A phenylalanine sits on a helix of the tail terminator protein, its oily ring flanked by positively charged arginines. This patch is the target site for a 64-residue minibinder, which meets it with its second and third helices and the loop between them. Every structure and outcome here reflects a computed view of the interface, and none comes from an experiment.

Target sequence: MADLHDQDSPDEEDFIVCWMQPVMRTAVERDIDAELPFCEVTRIDGADDPEAGTDDPVIQLDFYGLGAEAAKAAAKQGHRRMLFLFRNSPTVTLTDGTLADLDFGETLIKPARMAFEHDKIVRYTARYQLGTSYVAVS

Starting binder: SYEYPVDPKVLKAMMEFKEEKRKNGEPITMADKEALFMKISVLGDDDDPEKLMEVFDQFIGELQ

A model of the two together, with the target as the first chain:
């Protein structure tokens, strides 16, 4: 047996970061001085099935803006971009150059204002269910 | 012609896209869909993103 490659699900957080970049600055961590509007991507749950070769992550997006109107506008634009992703299943180029797409996606929680401990920055939070299949990693 | 229930700026962008595709006869690609949707996503005062996506899907489907 000469096959040394493992198969694994695509990096789902990087997938969404790359997908959202044309719309607004997006990353898995928000630096204290990040430019606004900003989208933060976090995997918060999900079932992995190695025997089936699938991963079904639950992803939270946090949209930050200077004031409620800016944060709401960012959340609306980001949510529309996620809906396009789910309806059209475009291929996304990840940071390492890997091509990936979703098996499925759906909205669990539409963007809603969430408490955030800051006197000027406002946060809107949304949650999405994704489905991915294992691919060969290089 | 069918009128879509969207902001006039969005409608204008969609009709311009339709005319460009009619003239060149090229199939609608994923890149075309993404570019148009990004453009219309910032136009108009529509507060209902799911409705915008539904109208967009209907529009694209009618062109194909």
């Amino acid at each position: 047996m000469a096959d040394l490659h493992d198969q694994d699900s695509p990096d789902e957080e990087d997938f969404i970061v790359c997908w959202m970049q044309p719309v607004m600055r997006t990353a898995v961590e928000r630096d204290i001085d990040a430019e606004l509007p900003f989208c933060e991507v976090t995997r918060i749950d999900g079932a992995d099935d190695p025997e089936a070769g699938t991963d079904d992550p639950v992803i939270q997006l946090d949209f930050y803006g200077l004031g409620a109107e800016a944060a709401k506008a960012a959340a609306k634009q980001g949510h529309r971009r996620m809906l396009f992703l789910f309806r059209n299943s475009p291929t996304v180029t990840l940071t390492d150059g890997t091509l990936a797409d979703l098996d499925f996606g759906e909205t669990l929680i539409k963007p809603a204002r969430m408490a955030f401990e800051h006197d000027k920055i406002v946060r809107y939070t949304a949650r999405y269910q994704l489905g991915t299949s294992y691919v060969a990693v290089s | 012609s069918y009128e879509y229930p969207v902001d006039p700026k969005v409608l204008k962008a969609m009709m311009e896209f339709k005319e460009e595709k009619r003239k060149n006869g090229e199939p609608i690609t994923m890149a075309d869909k993404e570019a148009l949707f990004m453009k219309i996503s910032v136009l108009g005062d529509d507060d209902d993103p799911e409705k915008l996506m539904e109208v967009f899907d209907q529009f694209i489907g009618e062109l194909q």

That phenylalanine is target F84. All replacements are in the binder, and each mutant is compared with the parent sequence, meaning the best design up to that point.

## Mutant 1: M30N

In helix 2, M30 rests against target F84, N88 and P90. Replacing it with asparagine is predicted to be damaging. The mutant has no reliable placement on the target, perhaps because a short polar amide covers the two rings less well than methionine.

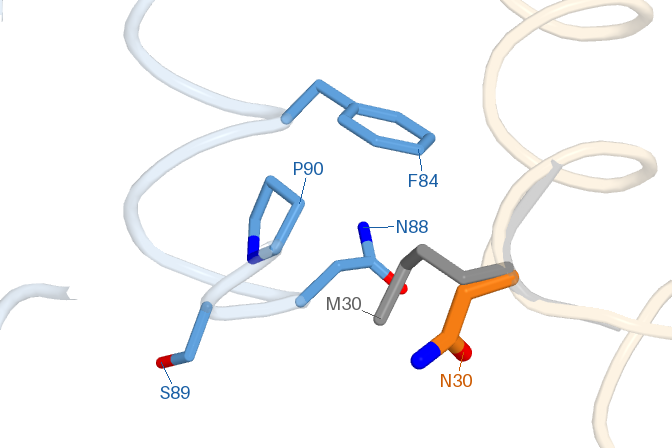
M30N overlaid on the parent's pose, with the old side chain in gray, the new one in orange and target F84, N88, S89 and P90 in blue. These views use one predicted model apiece and draw its polar contacts as dashes; the text counts only contacts that most of the models share.

## Mutant 2: F37I/D47E/L52D

F37 lies against target R80 and F84, loop residue D47 forms a salt bridge with target K76, and L52 in helix 3 touches target R80. The mutant scores below the parent sequence, and its position is uncertain. Losing an aromatic face or putting a charge in place of leucine could each disturb the packing.

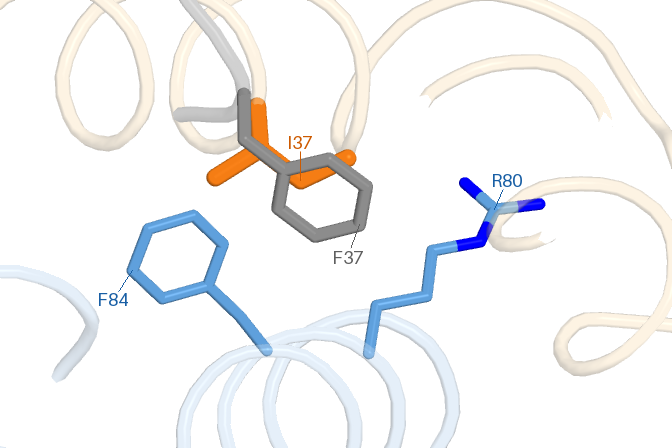
F37I beside target R80 and F84.

## Mutant 3: F37E/M38D/V42H

Along helix 2, F37 contacts target R80 and F84, M38 meets target P22, and V42 meets target Q77. This combination is predicted to bind more weakly. No convincing complex emerges, plausibly because a nonpolar stretch has become polar and costly to pull out of water.

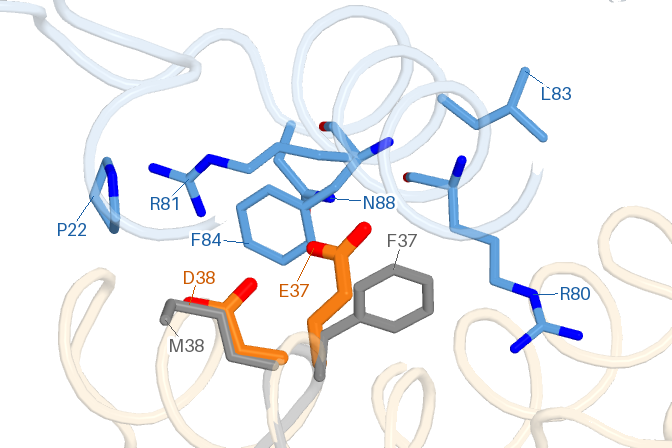
F37E/M38D overlaid on the parent's pose, near target P22, R80, R81 and F84.

## Mutant 4: K33R/D46E/E50R

K33 leans on target F84 and hydrogen-bonds to target N88, while D46 has a backbone hydrogen bond with target R80. E50 engages target H79, L83 and K110. The result ranks below the parent sequence, with no dependable geometry. Reversing a charge beside target K110 is one possible cause, although the other replacements may contribute.

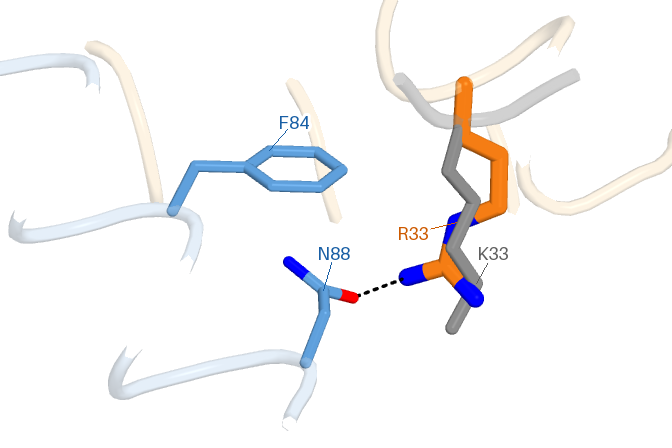
K33R beside target F84 and N88.

## Mutant 5: E34D/D47M/D57M

Each of these acids forms a salt bridge: E34 with target R81, D47 with target K76 and D57 with target R87. E34 also touches target W19 and F84. Together the replacements are predicted to be advantageous, and this mutant becomes the parent sequence.

D34 keeps target R81 and F84 but no longer reaches W19. M47 makes a backbone hydrogen bond with target R80, and M57 lies along target R87 and N88. In the binder's loop, G44 and D45 gain backbone bonds to the target while D46 loses its own. A better-seated loop or the added nonpolar contact may outweigh the lost salt bridges.

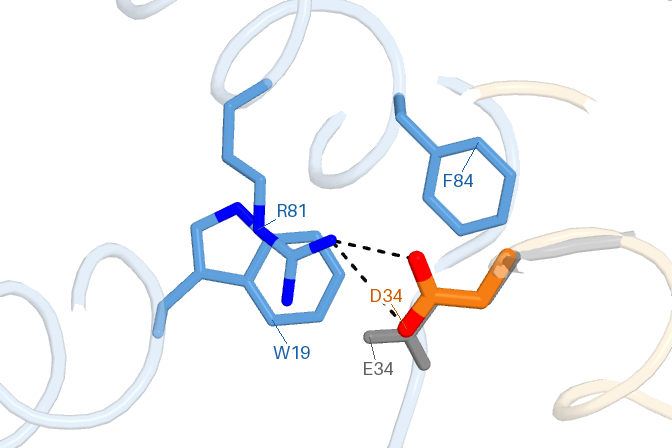
E34D with target W19, R81 and F84.

## Mutant 6: D45E/M47G/E50R

D45 has backbone hydrogen bonds with target K76 and R80, and M47 with target R80. E50 contacts target H79, L83 and K110. The mutant scores far below its parent and cannot be placed reliably. Arginine may be repelled by target K110, and glycine may loosen the loop.

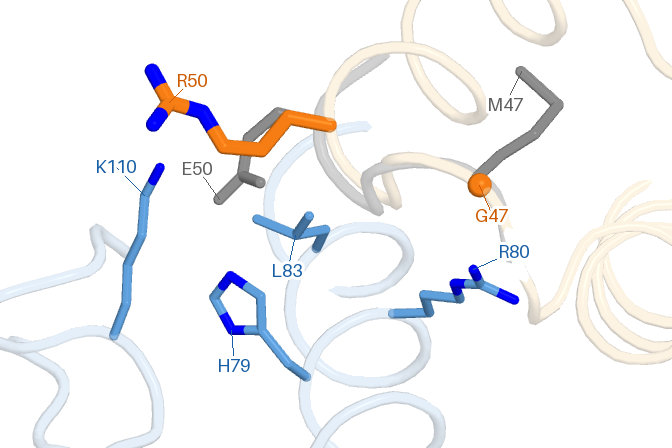
E50R/M47G overlaid on the parent's pose, with target H79, R80, L83 and K110.

## Mutant 7: E50P/L52V/M53I

In helix 3, E50 meets target H79, L83 and K110, L52 touches target R80, and M53 nestles among target L83, F84 and R87. Much weaker binding is predicted, and the new contacts are unresolved. Proline lacks a backbone amide hydrogen, and valine and isoleucine branch close to the backbone, so the helix may suffer along with its fit.

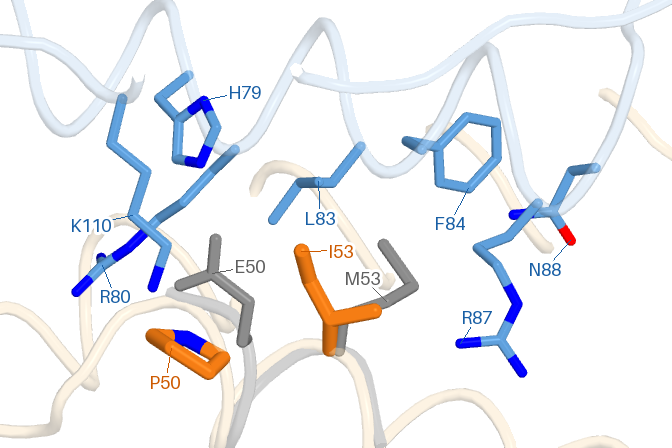
E50P/M53I overlaid on the parent's pose, near target H79, L83, F84, R87 and K110.

## Mutant 8: M47D/L52Y/M53H

M47 and L52 both contact target R80, while M53 covers target L83, F84 and R87. This set is predicted to be severely damaging, and it yields no trustworthy arrangement. Histidine may be too polar for the patch under M53 and tyrosine too bulky for position 52, but their effects cannot be separated from the return of D47.

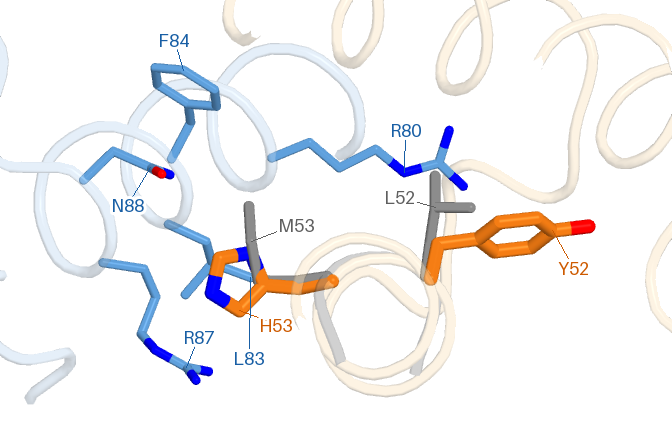
M53H/L52Y overlaid on the parent's pose, near target R80, L83, F84 and R87.

## Mutant 9: K33E/E54D

K33 lies across target F84 and N88, hydrogen-bonding to the latter, and E54 in helix 3 pairs with target R87. The double mutant falls far below the parent sequence. Its docking is uncertain, but both new side chains are shorter and may miss their partners. Glutamate also cannot donate a hydrogen bond as lysine does.

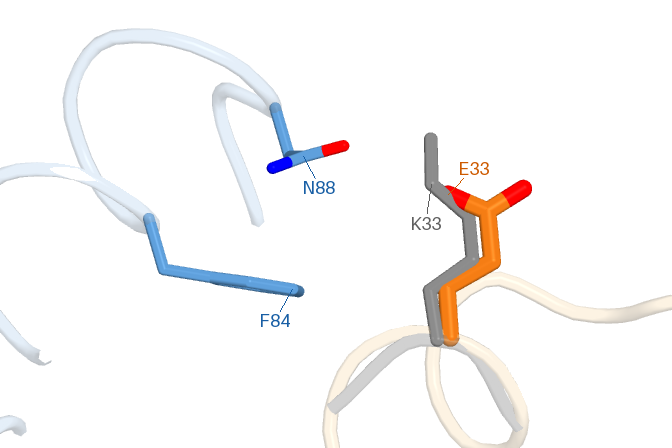
K33E overlaid on the parent's pose, with target F84 and N88.

## Mutant 10: E50Q

E50 hydrogen-bonds to target H79, touches target L83 and forms a salt bridge with target K110. With glutamine here, the design is predicted to bind far more weakly and has no well-defined placement. Because glutamine keeps nearly the same shape, the negative charge probably matters in this basic neighborhood. That reading also fits both mutants containing E50R.

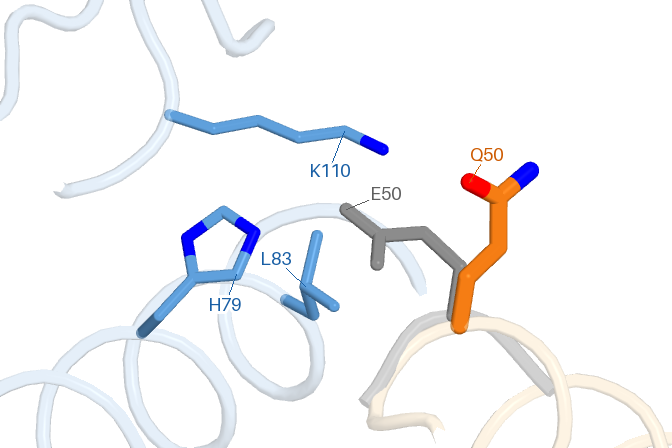
E50Q overlaid on the parent's pose, with target H79, L83 and K110.

## Mutant 11: F56M

From helix 3, F56 sets its ring against target F84. Methionine is predicted to be tolerated, scoring about level with the parent sequence, which is retained. M56 only grazes target F84, and nearby contacts shift: binder P49, for example, trades target H79 for L83. A flexible nonpolar side chain seems an adequate substitute for the ring.

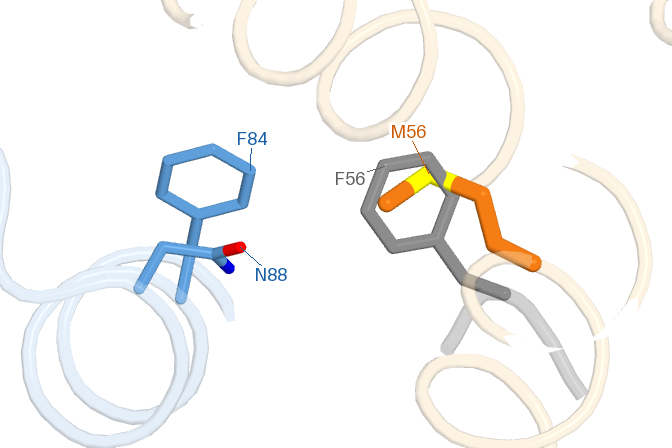
F56M near target F84 and N88.

## Mutant 12: D34E

D34 pairs with target R81 and touches target F84. Restoring the original glutamate scores above the parent sequence, and the replacement is carried forward.

E34 keeps both partners and reaches target W19 again, so its extra methylene is the likely benefit. The gain in mutant 5 therefore probably came from D47M, D57M or both. Binder E50 loses its hydrogen bond to target H79 and its salt bridge with target K110 here, suggesting that its charge matters more than any exact pairing.

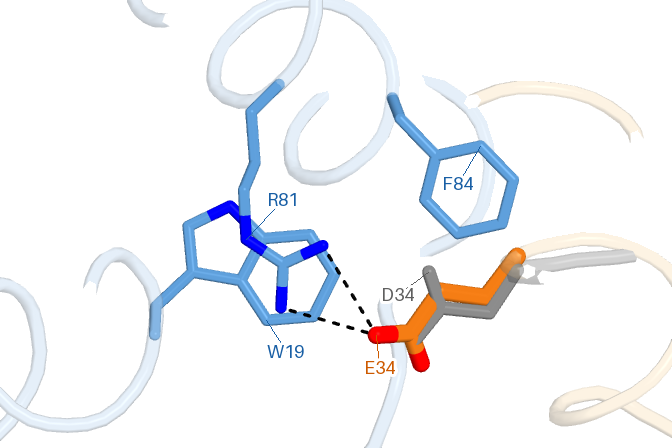
D34E with target W19, R81 and F84.

## Mutant 13: M30N

In the current parent sequence, M30 still sits against target F84, N88 and P90. Asparagine in this background is predicted to be strongly damaging. N30 makes no lasting contact with the target, and binder K33 and M57 both lose interactions with target N88, although binder M38 gains target R81. Methionine appears to anchor this end of the interface and help position its neighbors.

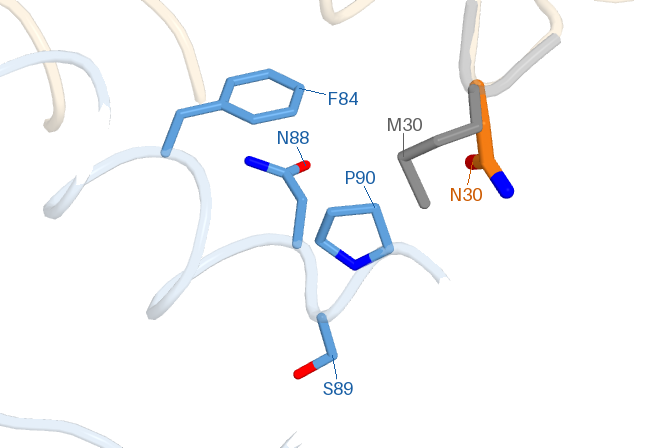
M30N with target F84, N88, S89 and P90.

## Mutant 14: M38L/V42K/L63I

M38 brushes target P22, V23, Q77 and R81, V42 just reaches target Q77, and L63 in helix 3 has no consistent target partner. The mutant scores far below its parent, without a credible bound structure. Such light contacts do not explain so large a drop, though an added lysine may be unwelcome near a basic surface.

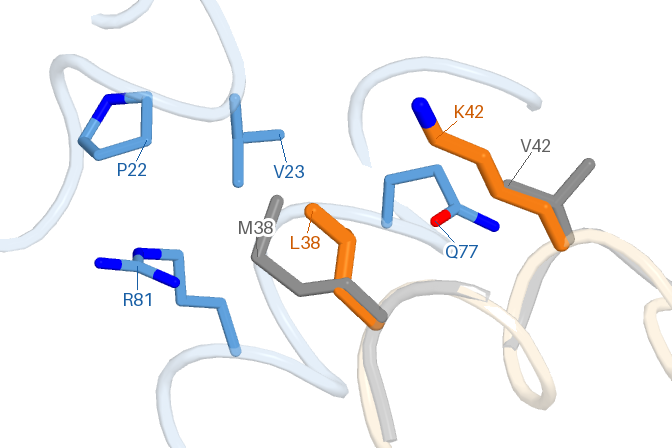
M38L/V42K overlaid on the parent's pose, with target P22, V23, Q77 and R81.

## Mutant 15: F37G/D45A/E54D

F37 presses on target R80 and F84, D45 has backbone bonds with target K76 and R80, and E54 pairs with target R87. Predicted binding is much weaker, and the binder's position is unclear. Glycine removes a large packing surface and tends to destabilize helices, making it a reasonable suspect, but it is not tested alone.

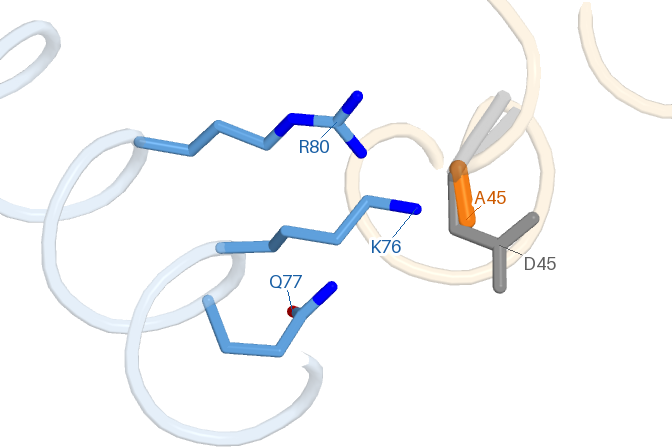
D45A overlaid on the parent's pose, with target K76, Q77 and R80.

## Mutant 16: E34L/V42M/D45I

E34 contacts target W19, R81 and F84, V42 skims target Q77, and D45 links the loop to target K76 and R80. These replacements are predicted to be highly damaging, leaving no reliable complex to inspect. Leucine cannot form the salt bridge with target R81 that both acids at position 34 make, which may account for part of the loss.

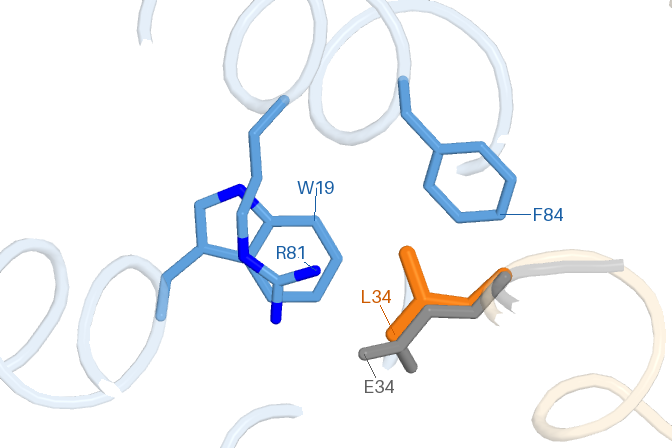
E34L overlaid on the parent's pose, with target W19, R81 and F84.

## Mutant 17: E3P/D45P

E3, in the binder's opening loop, has no stable target contact, while D45 makes backbone hydrogen bonds with target K76 and R80. The mutant is predicted to bind much more tightly and becomes the parent sequence.

P3 still has no steady partner, and P45 preserves the backbone bonds. Binder M38 now settles against target P22, P49 gains target K76, and E50 recovers its hydrogen bond to target H79, while S41 stops packing against target R80. Proline at 45 may hold the loop in a shape suited to binding, although a contribution from P3 cannot be excluded.

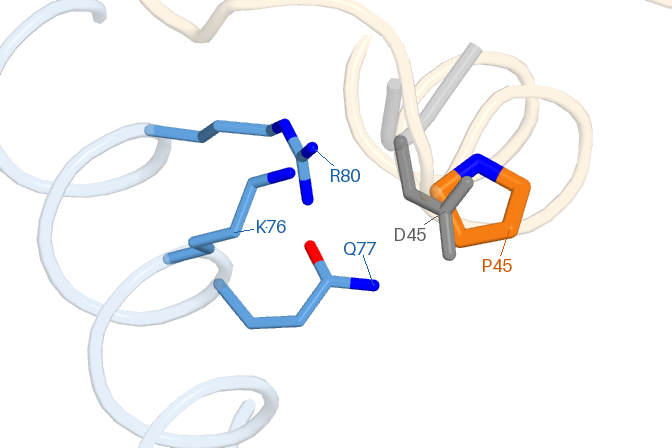
D45P with target K76, Q77 and R80.

## What the target favors

The best design overall is mutant 17, which carries E3P/D45P/D47M/D57M relative to the start. It scores far above the starting binder, and its interface is predicted with confidence.

Final binder: SYPYPVDPKVLKAMMEFKEEKRKNGEPITMADKEALFMKISVLGPDMDPEKLMEVFMQFIGELQ

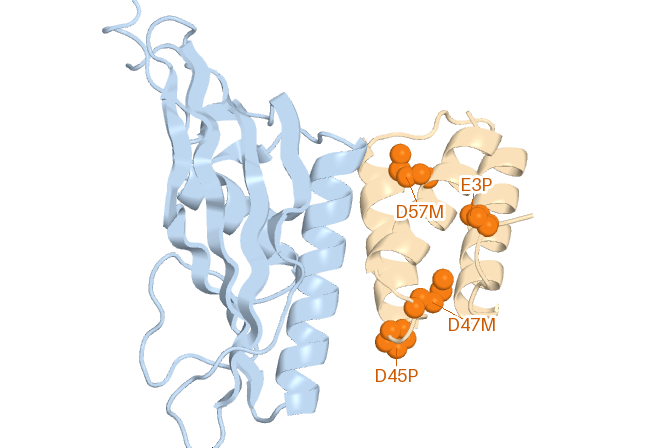
The final complex, with the target in pale blue, the binder in pale orange and the side chains that differ from the start as orange spheres.

The predictions favor a nonpolar cluster around target F84, built from binder M30, F37, M53 and F56 and edged by K33. The case for methionine at 30 is direct, and position 56 accepts either phenylalanine or methionine. Support for K33, F37 and M53 comes from their contacts and from combined replacements.

Around this cluster, the predictions favor glutamates facing the target's basic residues: E34 at target R81, where it also reaches W19, E50 near target K110 and, less certainly, E54 at target R87. Not every possible salt bridge is needed. The best design has methionine at 57 lying along target R87 and N88, and a loop containing P45 and M47 that holds target K76 and R80 through backbone hydrogen bonds, although none of these replacements is tested alone.

The predictions argue most clearly against a short polar residue at binder position 30, a shorter acid at 34 and loss of the negative charge at 50. More tentatively, they also disfavor small or polar side chains at 37, 52 and 53, and added positive charge facing this already basic site.